# Designing a minibinder against a pteridine pyrophosphokinase

An arginine in a surface loop, flanked by a proline and with more arginines nearby, marked this site on 2-amino-4-hydroxy-6-hydroxymethyldihydropteridine pyrophosphokinase from Acidobacteriota. All structures and outcomes here were computed predictions, not laboratory measurements.

Target sequence: MSAARPFGFALGANLDSPRDAIAAALERLARRFGPLEVAPLYRSEPVSPIPQPEYLNTVALGHGPQEPEELLAGALAVEAELGRRRDLPLGPRRIDLDLLFVGDLERDAPGLRLPHPRLRERRFVLAPLADLVPDLALPPDGRRVGDLLAALPGGPWVKRLRSEDPCC

Starting minibinder: SREDEVAKTLELLKEVFAEALKLGPDGIQPYEIDWLYDFGDYLYRGGYPELYEKFLELLEILIKKADPKNAKTLKKHYEIFKRDYASQ

This is the structural model for those sequences.
Amino acid sequence: MSAARPFGFALGANLDSPRDAIAAALERLARRFGPLEVAPLYRSEPVSPIPQPEYLNTVALGHGPQEPEELLAGALAVEAELGRRRDLPLGPRRIDLDLLFVGDLERDAPGLRLPHPRLRERRFVLAPLADLVPDLALPPDGRRVGDLLAALPGGPWVKRLRSEDPCC
Amino acid sequence: SREDEVAKTLELLKEVFAEALKLGPDGIQPYEIDWLYDFGDYLYRGGYPELYEKFLELLEILIKKADPKNAKTLKKHYEIFKRDYASQ
């Protein structure tokens, strides 16, 4: 018997029609896991050895009884449905989904680490996450999303998508 | 094929690592190596243990030549991936 927990996904895309890909991914995640609360979209600097376009990023929060493995499997299935094939490593991505956290659960297994081990250092994740849950405390130390964001050093630019930016 | 794409990408990574090493420790910022975590995870989930081993060897080289803060970050990634590899 599984207790319902909050959970979060990060979404990113920078190939073809990134806004459409993110919208399609959100729709599929919602069909699988129930209603999602979605943060504003952000533009972010691509960081890769391969030159590529800027990303669109957001986060989506849900609440439900799913185990972390089920949430991860669903995210991977949505990536496959929308991407048709695995992207080249480090290259542009049609859609990229990461499981960020599931309640206060911790995992440290190959292919499944919770909270996501790069979450605390990625402005393109922390910024949209802070729009929704700045007071969310993350295990193991209980630091809050807003404080993590404020403490980030300089790095790749991240900019909230403005309402007058109709295309991406 | 997928194996061909990964092999070409690993070759590209060797070239990128070589260029980064030529620039010295200040040529790589900690956020510039964050993608190495995603690449290691990709190799693990794709089931290419032999390419994963080559990836670890490249990380060892980079750790030796990186400045202290980058080396610390790379070593954290390396230990995770080394443990994951050993579990196969």
């Amino acid at each position: 018997m599984s207790a319902a927990r909050p959970f979060g996904f990060a979404l990113g895309a920078n190939l073809d029609s990134p806004r459409d890909a993110i919208a399609a991914a959100l729709e599929r995640l919602a069909r699988r896991f129930g209603p999602l609360e979605v943060a504003p979209l952000y533009r972010s600097e691509p960081v890769s050895p391969i030159p590529q376009p800027e990303y669109l990023n957001t986060v989506a929060l849900g609440h439900g009884p799913q185990e972390p493995e089920e949430l991860l499997a669903g995210a991977l299935a949505v990536e496959a449905e929308l991407g048709r094939r695995r992207d080249l490593p480090l290259g542009p991505r049609r859609i990229d989904l990461d499981l960020l956290f599931v309640g206060d659960l911790e995992r440290d297994a190959p292919g499944l680490r919770l909270p996501h081990p790069r979450l605390r250092e990625r402005r393109f994740v922390l910024a949209p996450l802070a729009d929704l849950v700045p007071d969310l405390a993350l295990p193991p130390d209980g630091r809050r999303v807003g404080d993590l964001l404020a403490a980030l050093p300089g790095g790749p630019w991240v900019k909230r998508l403005r309402s007058e930016d109709p295309c991406c | 094929s997928r194996e061909d794409e990964v092999a070409k990408t690993l070759e590209l990574l060797k070239e990128v690592f070589a260029e980064a090493l030529k620039l010295g420790p200040d040529g790589i910022q900690p956020y510039e190596i964050d993608w190495l975590y995603d690449f290691g995870d990709y190799l693990y989930r794709g089931g290419y243990p032999e390419l994963y081993e080559k990836f670890l060897e490249l990380l060892e080289i980079l750790i030796k030549k990186a400045d202290p803060k980058n080396a610390k970050t790379l070593k954290k990634h390396y230990e995770i991936f080394k443990r994951d590899y050993a579990s196969q």

The 88-residue binder met the target through helices 1, 2 and 4, with its Asp34 paired to that arginine, Arg118. Each trial altered the best design so far, called the parent, and was ranked against it.

## 1. Arg83Lys

In helix 4, binder Arg83 formed a salt bridge with target Asp108 but lay near target Arg113. Lysine ranked higher and was carried forward. It kept the bridge without the close approach to Arg113, probably easing repulsion between positive charges. Binder Asp84 also gained a hydrogen bond to the target's Gly111 backbone.

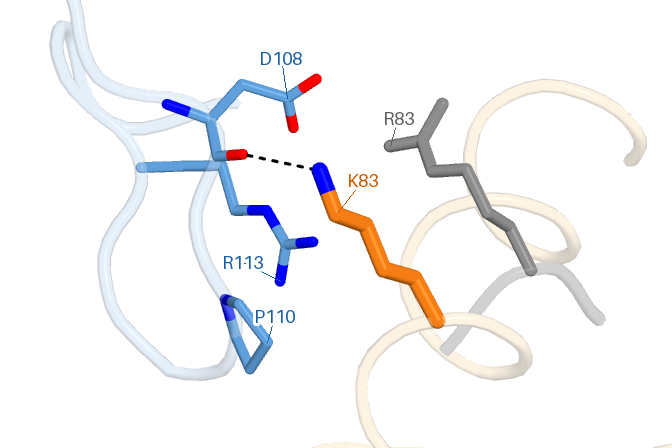
Arg83Lys near Asp108, Pro110 and Arg113, with the old side chain gray, the new one orange and target residues blue. Throughout, dashed lines are the polar contacts of just the one model drawn; some don't hold up in repeat predictions, and the text doesn't count them.

## 2. Val6Leu

Binder Val6, in helix 1, rested against target Pro89. The substitution ranked far lower. Leucine still touched Pro89, but binder Tyr42 lost target Leu88 and binder Tyr37 lost target Pro117. The larger side chain may have nudged the binder out of place.

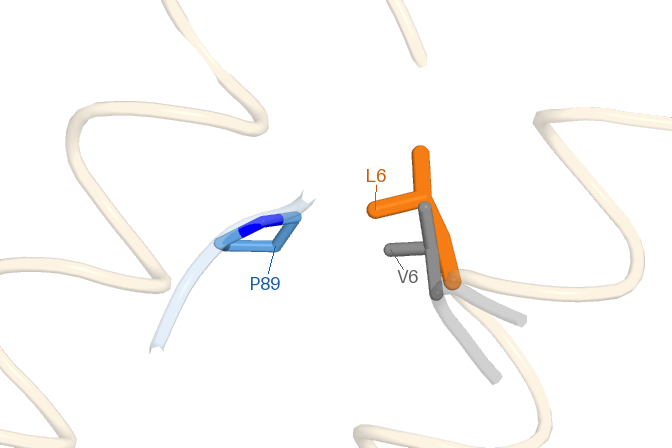
Val6Leu beside target Pro89.

## 3. Tyr42Phe

From helix 2, binder Tyr42 hydrogen-bonded to the backbone of target Asp87 and lay against Leu88 and Pro89. Phenylalanine ranked lower. Lacking the hydroxyl, it kept only Pro89, suggesting that a polar link to this loop's backbone mattered.

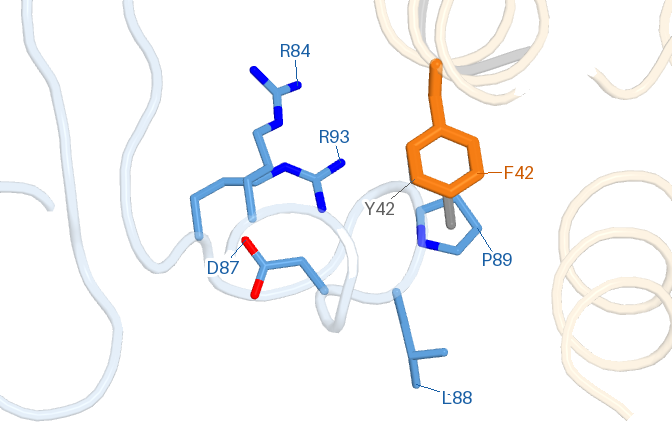
Tyr42Phe near target Asp87, Leu88 and Pro89.

## 4. Tyr42Met

The same tyrosine, bonded to target Asp87, was next replaced by methionine. This design ranked far lower, and no reliable arrangement of the complex emerged. A flexible, nonpolar side chain presumably replaced neither the ring's packing nor its hydrogen bond.

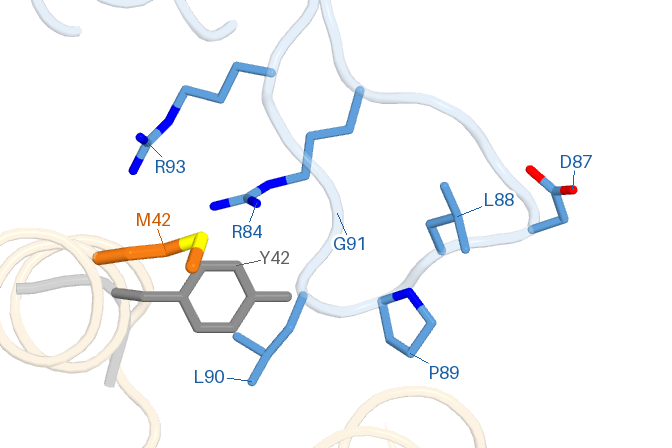
Tyr42Met with target Asp87, Leu88, Pro89 and Arg93.

## 5. Asp34Tyr

Binder Asp34, in helix 2, formed salt bridges with target Arg118 and Arg122. Tyrosine ranked far below the parent. It touched target Val47 and Glu121 and hydrogen-bonded to the latter's backbone, while binder Asp38 switched from target Arg122 to Arg93. The new contacts apparently could not replace an acid between the arginines.

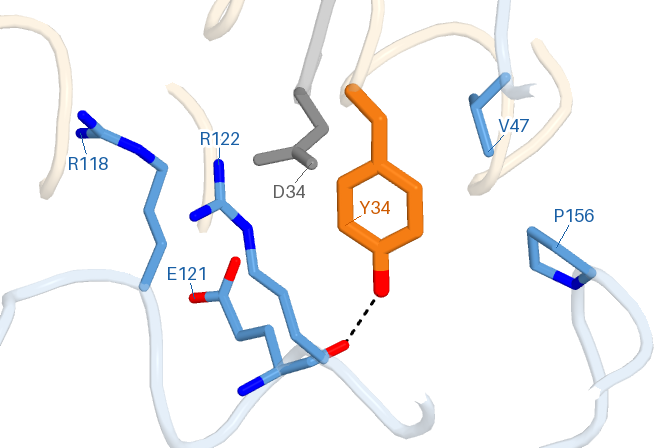
Asp34Tyr among target Val47, Arg118, Glu121 and Arg122.

## 6. Leu12Met

Binder Leu12, in helix 1, leaned on target Pro49. With methionine the design ranked lower. The new residue held no lasting contact, and binder Arg2 lost target Arg85 and Leu88. Leucine's branched shape probably suited the proline better.

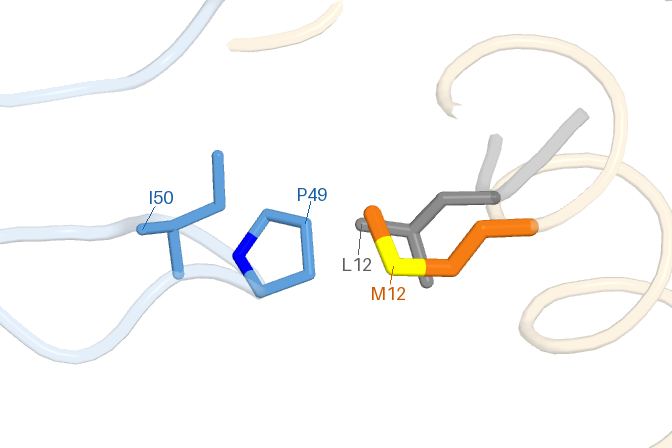
Leu12Met near target Pro49 and Ile50.

## 7. Ser87Tyr

Near the end of helix 4, binder Ser87 touched target Pro110. Tyrosine ranked much lower. It found no stable partner, and contacts slipped in helices 1 and 2, perhaps because the ring was too bulky for this edge.

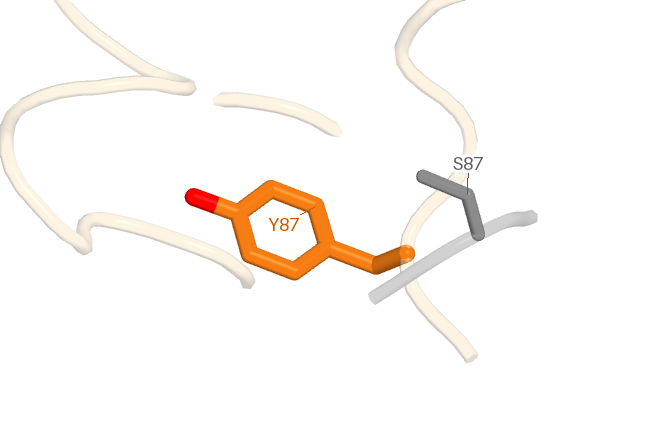
Ser87Tyr, with the old binder laid onto the new pose and no target residue close enough to draw.

## 8. Lys69Arg

Binder Lys69, in helix 4, had no persistent contact with the target. Arginine ranked higher, giving a new parent. It made no such contact either, although binder Leu12 gained packing with target Ile50, and binder Asp34 with target Arg122. The contacts did not explain how the substitution helped.

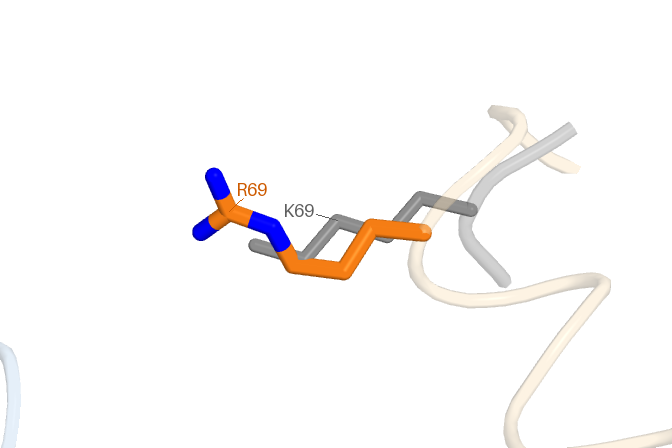
Lys69Arg, with no target residue near enough to draw.

## 9. Leu12Val and Tyr37Phe

Binder Leu12 touched target Pro49 and Ile50, while Tyr37, in helix 2, lay against target Pro117 and Arg118. Together the substitutions ranked far lower. The binder shifted: Val12 met target Pro49 and Leu90, and Phe37 held no regular contact. Either the shorter side chain or the missing hydroxyl could have been responsible.

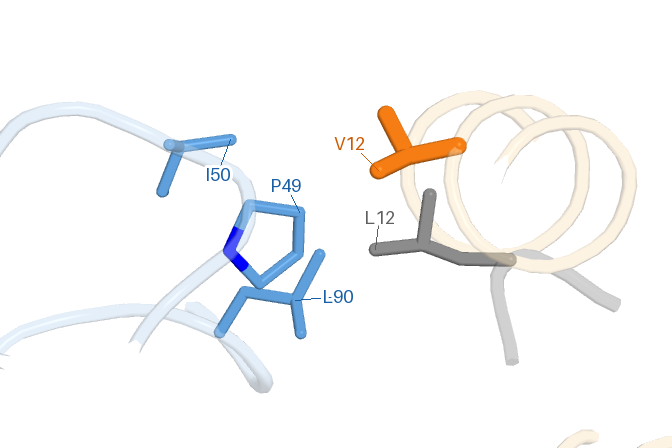
Leu12Val near target Pro49, Ile50 and Leu90.

## 10. Ile33Arg and Tyr42Glu

In helix 2, binder Ile33 touched target Arg118, and Tyr42 held target Asp87, Leu88 and Pro89. The pair ranked far lower. Arg33 lost contact, perhaps repelled by Arg118. Glu42 kept Pro89 and formed salt bridges with target Arg86 and Arg93, but made no backbone hydrogen bond. The two effects could not be separated.

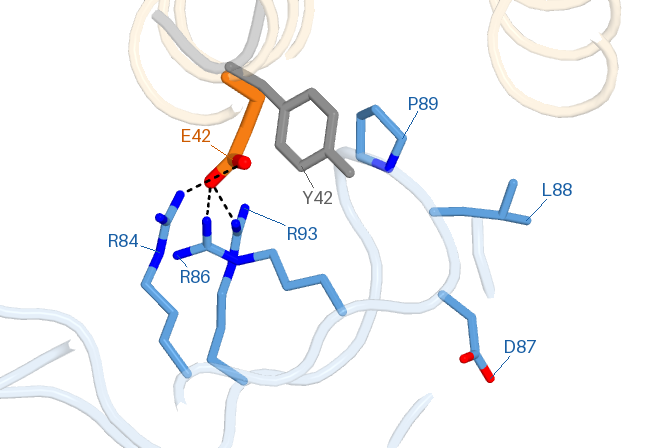
Tyr42Glu near target Arg86, Pro89 and Arg93.

## 11. Arg45Gln

Binder Arg45, in helix 2, paired with target Glu79, although it sat near target Arg84. Glutamine left the design ranked far lower. It only grazed target Arg85, so the salt bridge was probably worth more than any relief from repulsion.

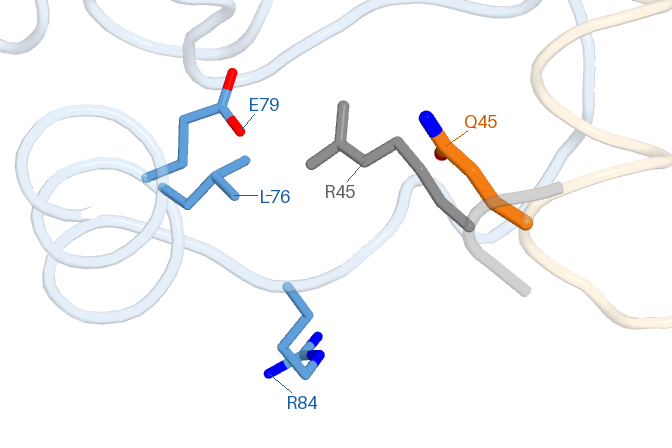
Arg45Gln near target Leu76, Glu79 and Arg84.

## 12. Tyr44Pro

Binder Tyr44, also in helix 2, covered target Pro110 and Gly111. Proline ranked much lower. It kept neither contact and, having no backbone NH to donate, may also have distorted the helix.

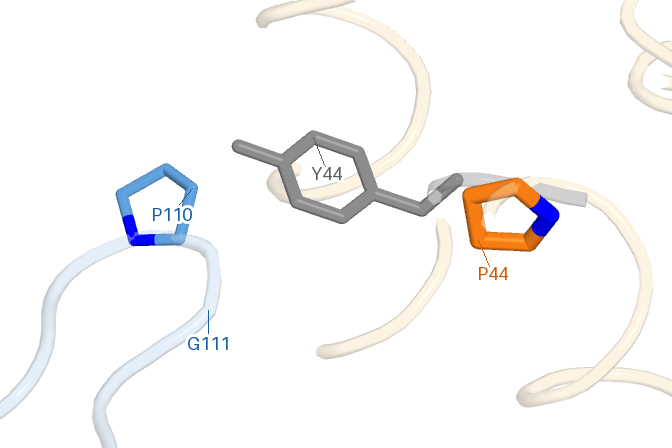
Tyr44Pro beside target Pro110 and Gly111.

## 13. Asp34Met and Arg45Ile

Binder Asp34 paired with target Arg118 and Arg122, and binder Arg45 with target Glu79. The double substitution ranked far lower. The complex could not be modelled with confidence, plausibly because both charged anchors were gone, though neither substitution was tested alone.

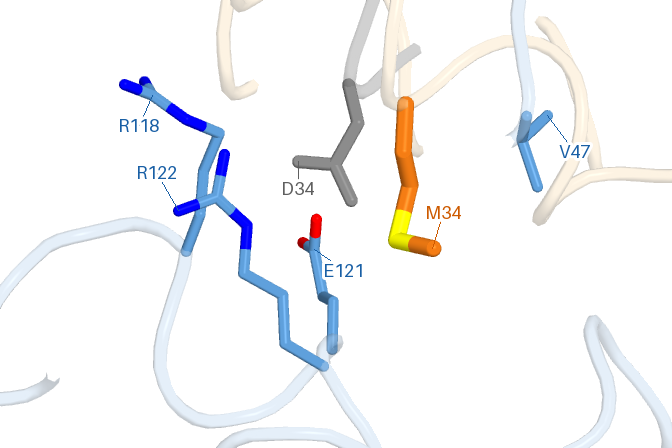
Asp34Met near target Arg118, Glu121 and Arg122.

## 14. Asp84Asn

In helix 4, binder Asp84 touched target Pro110, hydrogen-bonded to the Gly111 backbone and formed a salt bridge with Arg113. Asparagine ranked far below the parent. It merely brushed Pro110. Since the two side chains are similar in size, the lost charge was the likely cause.

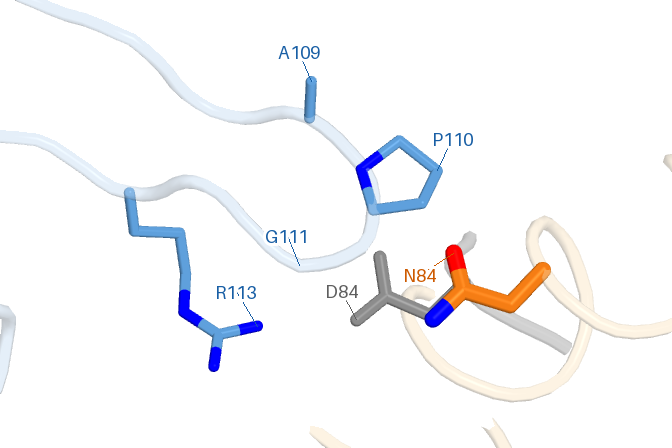
Asp84Asn with target Pro110, Gly111 and Arg113.

## 15. Glu32His and Tyr42Asp

In helix 2, binder Glu32 had no consistent target partner, while Tyr42 held target Asp87, Leu88 and Pro89. This combination ranked higher and became the parent. His32 likewise had no partner. Asp42 kept Pro89, hydrogen-bonded to the target's Leu90 backbone and formed a salt bridge with Arg93. Like tyrosine, and unlike the other replacements, it bonded to the loop's backbone. That may have helped, but the gain belonged to the pair.

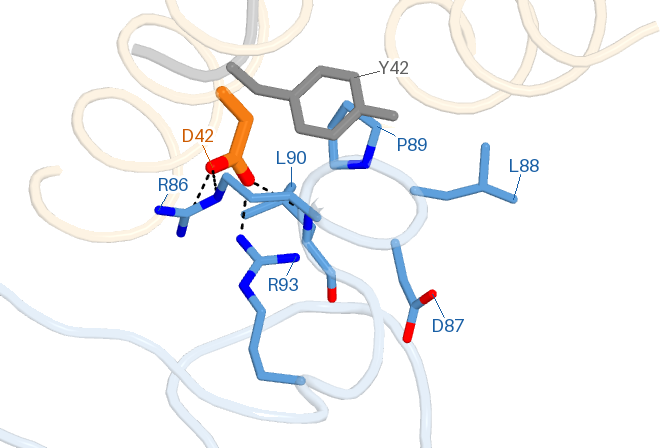
Tyr42Asp near target Pro89, Leu90 and Arg93.

## 16. Phe39Met

Binder Phe39, in helix 2, sat against target Pro89 and Leu90. Methionine ranked lower. It touched the same residues, but helix 1 lost contacts with target Pro49 and Leu88. The rigid ring may have supported the neighboring packing better.

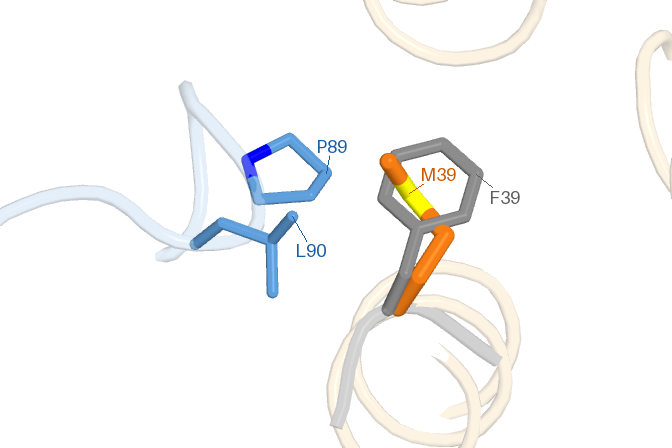
Phe39Met against target Pro89 and Leu90.

## 17. Leu13Phe and Arg45Leu

Binder Leu13, in helix 1, touched target Leu90, and binder Arg45 paired with target Glu79. The resulting design ranked far lower. Phe13 lost contact, while Leu45 traded the salt bridge for packing against target Arg86. This fitted the earlier results at position 45, although Phe13 may have contributed.

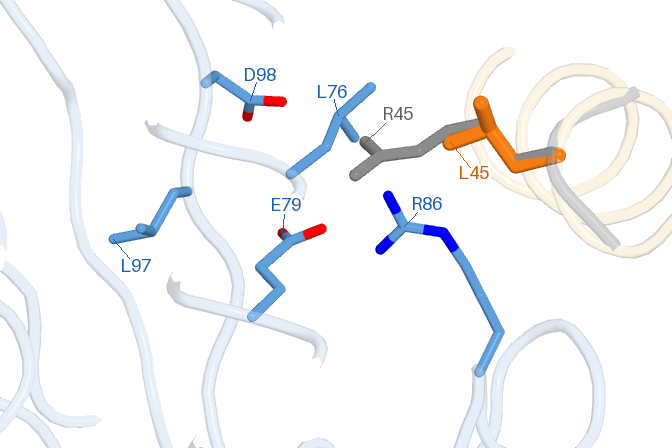
Arg45Leu near target Glu79 and Arg86.

## What the target wants from a binder

The best design came from trial 15. It carried Arg83Lys, Lys69Arg, Glu32His and Tyr42Asp, ranked far higher than the start, and had a confidently predicted interface.

Final sequence: SREDEVAKTLELLKEVFAEALKLGPDGIQPYHIDWLYDFGDDLYRGGYPELYEKFLELLEILIKKADPRNAKTLKKHYEIFKKDYASQ

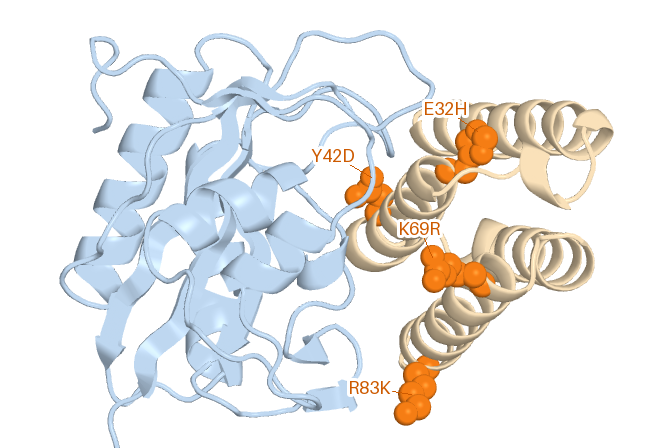
The final complex, with the target pale blue, the binder pale orange and side chains that differ from the start as orange spheres.

The predictions favored complementary charges: binder Asp34 and Asp38 facing target Arg118 and Arg122, binder Asp84 facing target Arg113, binder Arg45 facing target Glu79, and binder Lys83 facing target Asp108. At binder position 42, they favored a polar side chain able to bond to the target's loop backbone, with aspartate, introduced alongside His32, also reaching target Arg93.

Around these charges, the favored side chains fitted the target's proline-rich loops: binder Val6, Leu13 and Phe39 at target Pro89 and Leu90, binder Leu12 and Trp35 at target Pro49, and binder Tyr37 and Tyr44 at target Pro117 and Gly111, respectively. The predictions argued against neutralizing binder positions 34, 45 or 84, adding bulk at 6 or 87, using methionine at 12, 39 or 42, or placing proline at 44.